The target is a carboxymuconolactone decarboxylase family protein from Chloroflexota: MSRLPLTLETQLPTDMQSKFRNVTGADTGLSATYQALFASPPVGSVLADLDELVRTRSELEPWIRLTVALTVAQERKCRPLWDSFERLAREAGVTDAVIDGIAAGTAPRGLLPKDGIWVQFALEVLRGQPRDSTWQAVTHLAGDSGAEFLALTTCYYEMMIRLNITFAMDVA

The starting design is a 77-residue minibinder: SLEEELDKLQNEYIDIYFDLFNSFAKKAPPEDAKRKKKEFFKLLFEFKEEARDAKTLEEMKRLGEKYKKRIIELLSQ

In silico complex, binder last:
Amino acid sequence: MSRLPLTLETQLPTDMQSKFRNVTGADTGLSATYQALFASPPVGSVLADLDELVRTRSELEPWIRLTVALTVAQERKCRPLWDSFERLAREAGVTDAVIDGIAAGTAPRGLLPKDGIWVQFALEVLRGQPRDSTWQAVTHLAGDSGAEFLALTTCYYEMMIRLNITFAMDVA
Amino acid sequence: SLEEELDKLQNEYIDIYFDLFNSFAKKAPPEDAKRKKKEFFKLLFEFKEEARDAKTLEEMKRLGEKYKKRIIELLSQ
Repeated sequence: MSRLPLTLETQLPTDMQSKFRNVTGADTGLSATYQALFASPPVGSVLADLDELVRTRSELEPWIRLTVALTVAQERKCRPLWDSFERLAREAGVTDAVIDGIAAGTAPRGLLPKDGIWVQFALEVLRGQPRDSTWQAVTHLAGDSGAEFLALTTCYYEMMIRLNITFAMDVA
Repeated sequence: SLEEELDKLQNEYIDIYFDLFNSFAKKAPPEDAKRKKKEFFKLLFEFKEEARDAKTLEEMKRLGEKYKKRIIELLSQ
């Protein structure tokens, strides 16, 4: 049971209801987490804007974003968000090899380099040890703005996953 | 473990390759640096692909030295 009440759309001011629907939809993988965050509507609203940017920016294909999300969920041992992101990742084309390697804790070892680089980047960010070579490789593949946004995306999912855990949620 | 040592050695070679390329790029004409950057990343990802299957530190060192030589050769063209 969540430590925070789960907000219903009808409890929000009318001008926030569209934004609430946008982040509680299945495509985000964070529906219950946002229901809890909207217990403070200004907080929910600001984070919802960030979520939309993270999900819709063209610099990161959805499969890359979701590879990062899975990496964070596994590193922080968050089962509810792992299950939610795994479903979305399969829909976005993330391969079984990548998902299984992340789940086993062995990725990026054994993965094709084109898949493993995103896991490696996320892990280095999470562990506070970003390497110049990893940064340059990601910049080569995704451009300067893509690398900067990938770092933001990694930290965004870490925050959301830590909040899910802290709120004692047993659902995504 | 052996796998941790293999990962460490692989990363050490990757860092060496970037040091070589970055030193070259600081002094090279911009068009030459741009063209060789594409080939450098091709070689880097080829190294990572082959290194994925290395099972001993000796094999990883052999691959690391092989690609170091190829990168040096690229940068001197």

The site combines a target loop around Arg109, the nearby Pro113, a second loop carrying Arg131, and a helical stretch presenting Ser133, Gln136, Ala137 and His140. The binder's first helix meets the two arginines with acidic side chains, while its second lies against Pro113 and His140. Every residue numbered above 100 belongs to the target.

All structures and outcomes here are computed, with each replacement judged from a predicted complex and nothing measured.

## Round 1: Two aspartates

What does D7V + D15N do to the first helix? The pair scores below the starting design. Asp7 forms a salt bridge with Arg109, and Asp15 forms one with Arg131 while hydrogen bonding to Ser133. Val7 and Asn15 only graze the target, and the binder's Asn11 also loses its packing and backbone hydrogen bond with Arg131. Removing two negative charges opposite arginines is the likely cost.

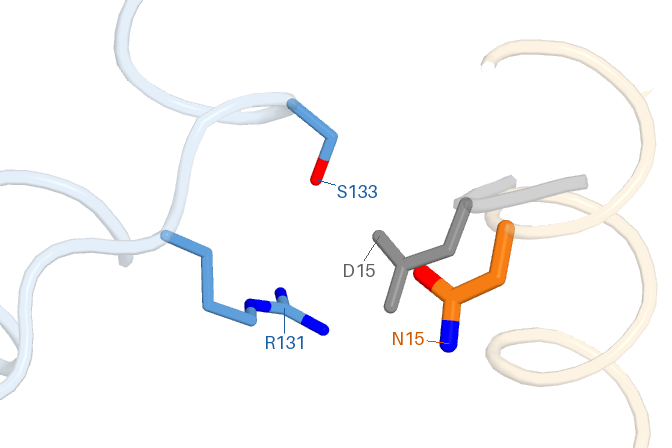
D15N beside Arg131 and Ser133, with the old side chain in gray, the new one in orange and target residues in blue. Throughout, dashed lines are the polar contacts of just the one model drawn; the description keeps to bonds found in a majority of the models.

## Round 2: Position 15

How does D15Q fare alone? It also comes out behind in the prediction. Gln15 keeps no steady contact with the target, and Asn11 again loses its backbone hydrogen bond with Arg131. A longer, neutral amide seems a poor substitute for a carboxylate that serves both Arg131 and Ser133.

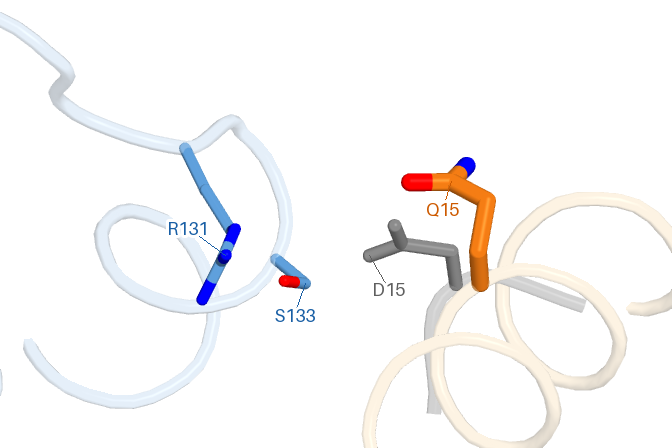
D15Q with the target's Arg131 and Ser133.

## Round 3: One on each helix

What about N22T + R52L? The combination is predicted to be neutral, and the starting design stays. Thr22, on the first helix, gives up Asn22's hydrogen bond to Gln136. Leu52, on the second, rests against Gly110 and Leu111 as Arg52 does, and adds Leu112. A loss and a gain may cancel, or neither may matter much.

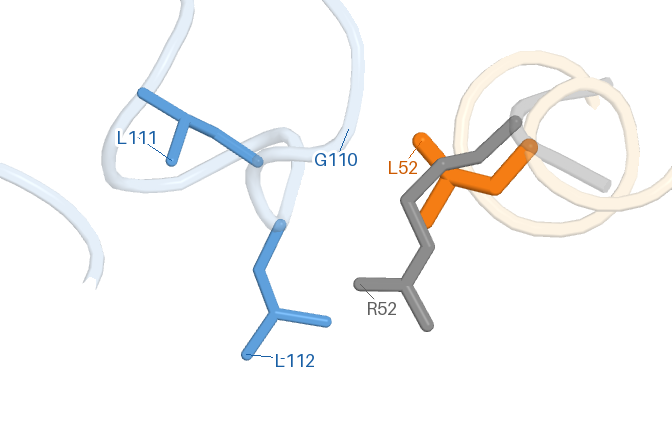
R52L next to the target's Gly110, Leu111 and Leu112.

## Round 4: Position 14

What happens when I14V takes one carbon off a side chain in the first helix? Predicted affinity increases sharply, making this the best design so far. Isoleucine and valine both just brush Arg131 and Ser133, so the contacts at this position do not explain the gain.

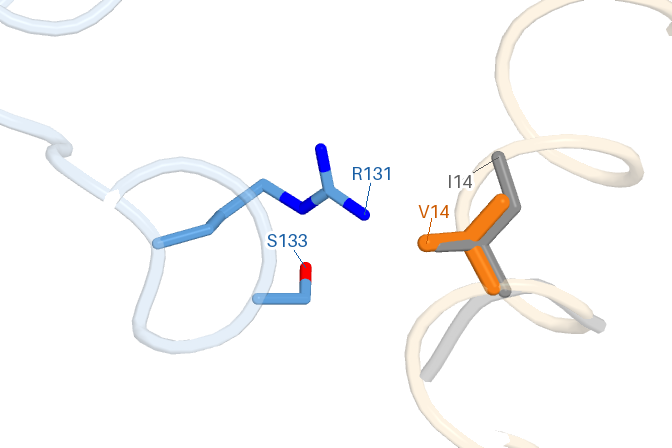
I14V near the target's Arg131 and Ser133.

## Round 5: Two phenylalanines

How does the design respond to F18H + F41Y? It comes out ahead in the prediction, and both replacements are carried forward with Val14. On the first helix, His18 keeps Phe18's packing against Ser133 and Gln136, loses Ala137, and adds a hydrogen bond to Ser133. On the second, Tyr41 still lies against Ala137 and His140 and now hydrogen bonds to the backbone of Gln136.

Rings with a polar group plausibly suit this partly polar target helix, offering both a flat surface and a bonding partner. Neither replacement can be credited separately.

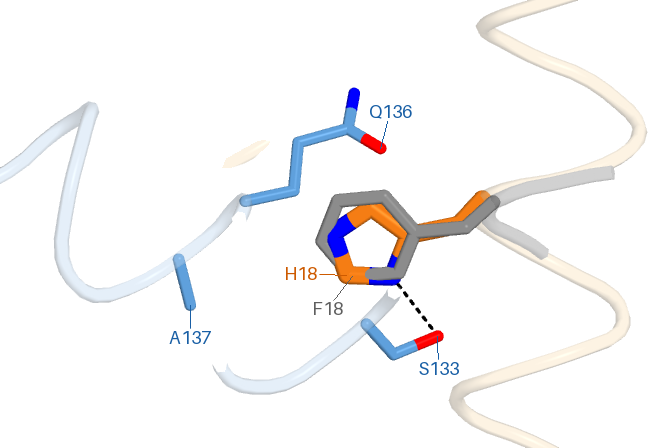
F18H with the target's Ser133, Gln136 and Ala137.

## Round 6: Position 11

What does another histidine, N11H, bring to the first helix? It scores far below the best design so far. Like Asn11, His11 hydrogen bonds to Gln120 and leans on Arg131, but the backbone hydrogen bond with Arg131 disappears, as does His18's bond to Ser133. The bulkier ring may nudge the helix out of alignment with its polar partners.

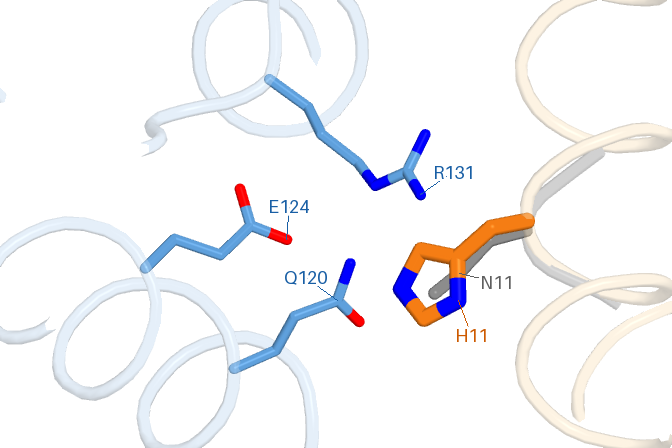
N11H among the target's Gln120, Glu124 and Arg131.

## Round 7: Along the second helix

Where does Y41N + R52L land? The pair is predicted to be strongly deleterious. Beforehand, Tyr41 engages Gln136, Ala137 and His140, and Arg52 touches Gly110 and Leu111. The variant cannot be placed reliably on the target, so its contacts are unknown. Since R52L is part of a neutral pair in round 3, suspicion falls on the loss of the tyrosine ring.

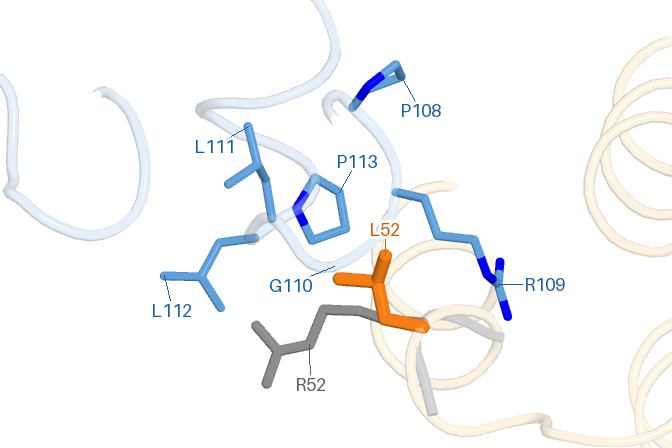
R52L with the target's Pro108 through Pro113, the variant laid onto the earlier design's pose.

## Round 8: Positions 3 and 41

What is the effect of E3D + Y41R? Predicted affinity decreases steeply, and no dependable binding arrangement emerges. Aspartate keeps the charge of Glu3, which sits against Arg109 at the start of the first helix, but shortens its reach. Arginine puts a flexible, positive chain where Tyr41's ring covers Ala137 and His140. That is the more drastic change, although either could contribute.

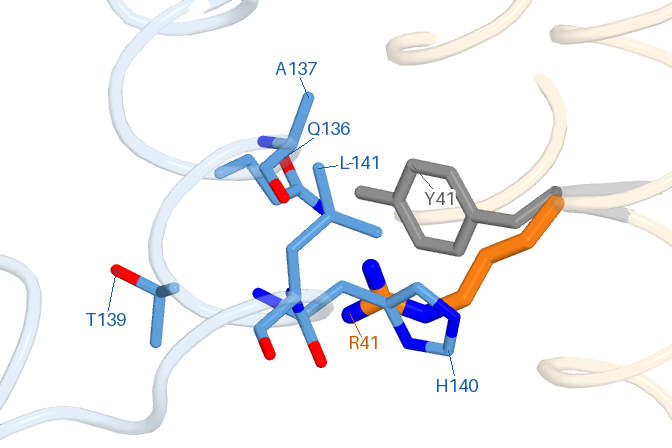
Y41R overlaid on the earlier design's pose, near the target's Gln136, Ala137 and His140.

## Round 9: Positions 37 and 45

How does the second helix take K37T + F45R? The variant comes out far behind in the prediction, with its position on the target uncertain. In the best design so far, Lys37 lies against His140, and Phe45 against Pro113 and Leu141. Those last two are nonpolar and would probably be poor company for a charged arginine, but shortening residue 37 may also matter.

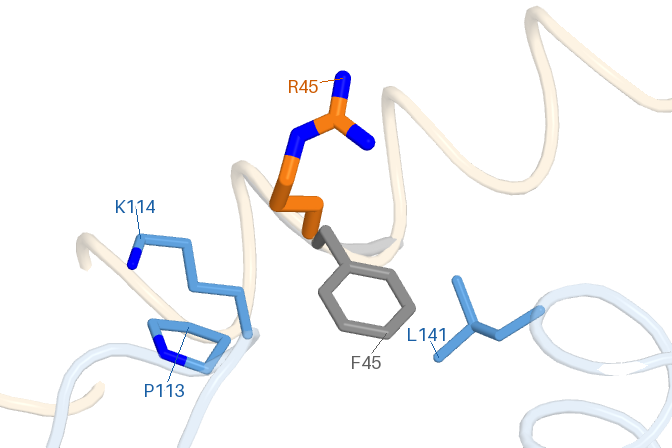
F45R with the target's Pro113, Lys114 and Leu141, shown in the earlier design's pose.

## Round 10: Positions 15 and 45

What comes of D15Y + F45W? It is predicted to be very harmful, and there is no trustworthy complex to inspect. Tyrosine removes the charge that pairs Asp15 with Arg131, echoing rounds 1 and 2. Tryptophan may also be too large for Phe45's place beside Pro113 and Leu141, though the pair cannot establish that.

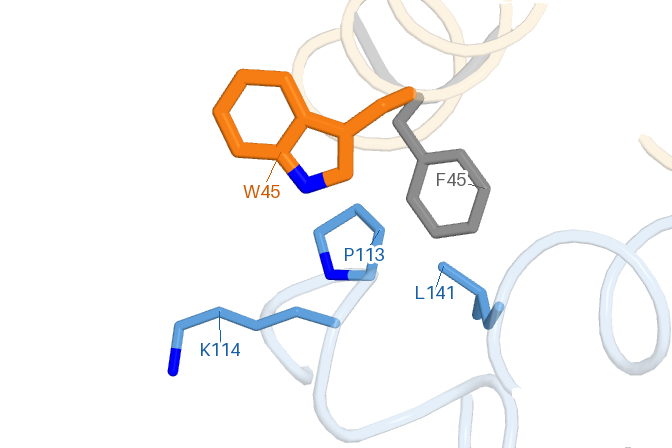
F45W superimposed on the earlier design's pose, beside the target's Pro113, Lys114 and Leu141.

## Round 11: Positions 7 and 53

What if two aspartates go, in D7W + D53A? The pair scores above the best design so far, and both replacements are kept. Trp7 trades Asp7's salt bridge with Arg109 for packing against Pro108, Arg109 and Gln120. Residue 53, on the second helix, has no lasting target contact in either form, though its neighbor Arg52 gains a hydrogen bond to the backbone of Gly110.

A broad indole ring can lie against both proline and arginine, which may repay the lost salt bridge in a way the small valine of round 1 could not. An indirect contribution from Ala53 remains possible.

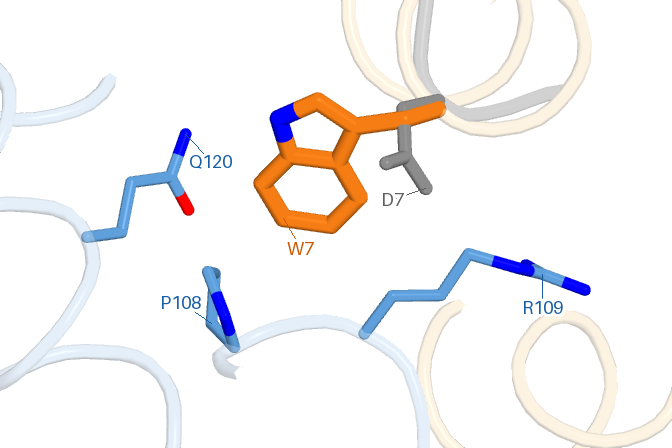
D7W with the target's Pro108, Arg109 and Gln120.

## Round 12: Alanine and isoleucine

How does E3A + Y41I compare? It scores far below the best design so far, with no convincing placement on the target. Alanine cannot make the salt bridge that Glu3 now forms with Arg109. Isoleucine is hydrophobic but lacks both the flat ring that meets Ala137 and His140 and a hydroxyl for the Gln136 backbone. Both losses may count.

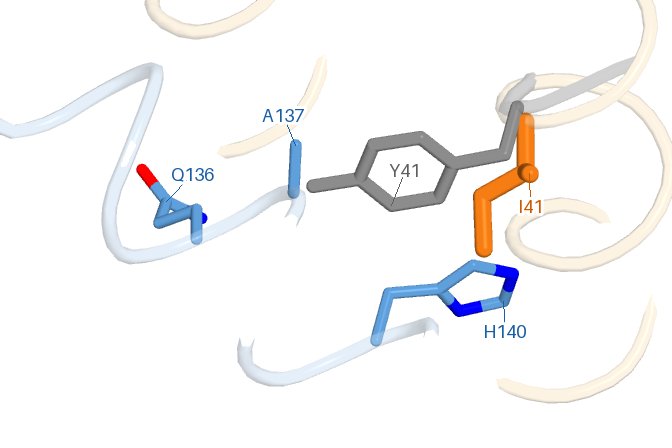
Y41I set onto the earlier design's pose, with the target's Gln136, Ala137 and His140.

## Round 13: Positions 37 and 41

What does K37D + Y41M change? Predicted affinity decreases. Asp37 hydrogen bonds to His140, which Lys37 now only skims. Met41 nestles against Gln136, Ala137 and His140 but lacks tyrosine's bond to the Gln136 backbone, and His18 switches its hydrogen bond from Ser133 to Gln136. The new bonds apparently do not make up for the old ones.

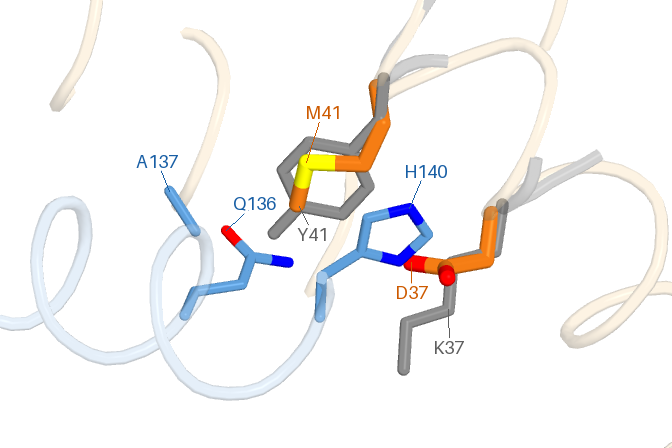
K37D + Y41M facing the target's Gln136, Ala137 and His140.

## Round 14: Position 3

What does E3Y do by itself? It is predicted to be harmful. Tyr3 packs against Thr106 and Arg109 and hydrogen bonds to the backbone of Thr106, but Glu3's salt bridge with Arg109 is gone. Touching more of the target does not guarantee a better prediction, and either the ring's bulk or the missing charge could be responsible.

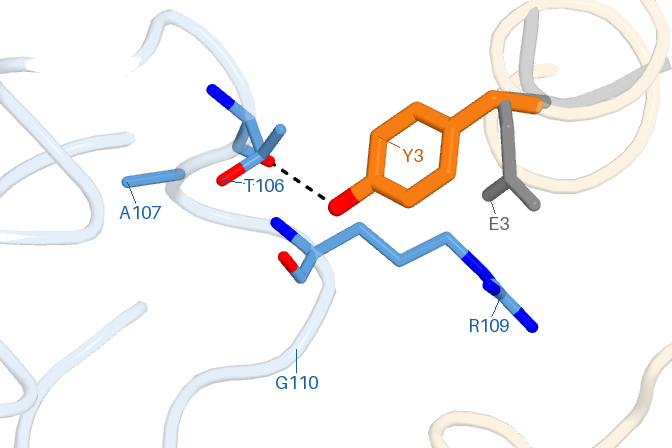
E3Y near the target's Thr106, Ala107, Arg109 and Gly110.

## Round 15: Positions 3 and 48

And E3Q + K48R? The pair is predicted to be harmless but brings no gain, so it is not kept. Gln3 holds Arg109 with a hydrogen bond in place of the salt bridge. Arg48, on the second helix, preserves Lys48's contact with Pro113 and adds a hydrogen bond to Gln120. Either a neutral polar partner is enough for Arg109, or Arg48 offsets a loss there.

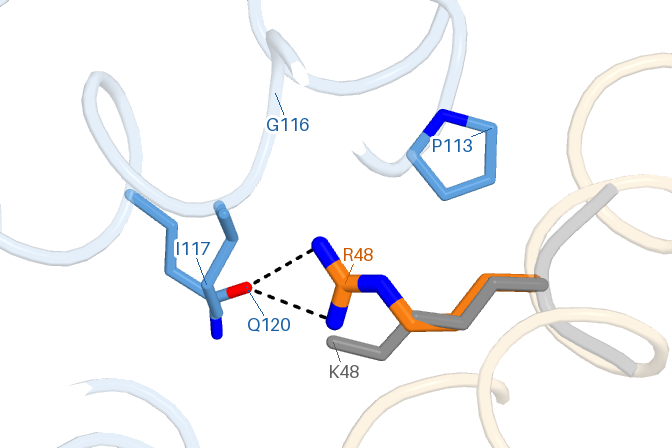
K48R with the target's Pro113, Gly116, Ile117 and Gln120.

## What the target wants

The best design overall comes from round 11. It carries D7W + I14V + F18H + F41Y + D53A and comes out far ahead of the start, with a confidently predicted interface.

Its sequence is: SLEEELWKLQNEYVDIYHDLFNSFAKKAPPEDAKRKKKEFYKLLFEFKEEARAAKTLEEMKRLGEKYKKRIIELLSQ

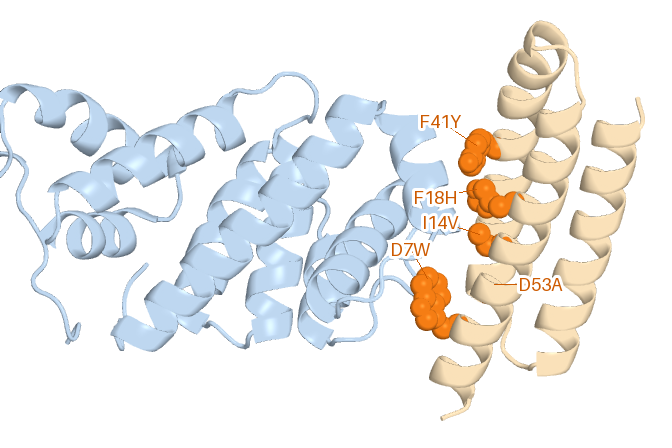
The final complex, with the target in pale blue, the binder in pale orange and side chains that differ from the start as orange spheres.

On the binder's first helix, the predictions favor compact polar residues opposite Arg131: asparagine at 11 and a negatively charged aspartate at 15. Valine is strongly preferred to isoleucine at 14, for reasons the contacts leave open. Around Arg109, they favor glutamate at 3, with glutamine possibly tolerated, and a broad tryptophan at 7, tested only alongside Ala53.

Against the target helix from Ser133 to His140, the preferred pair is His18 and Tyr41, rings that both pack and hydrogen bond. Phe45, Lys48 and Glu49 cover Pro113, while Arg52 bonds to the backbone of Gly110 and Leu111.

The predictions argue against removing the charge at 15, or placing histidine at 11 or tyrosine at 3. Every variant that replaces Tyr41 or Phe45 also falls behind. Each of those carries a second replacement, but keeping both rings is the best-supported choice.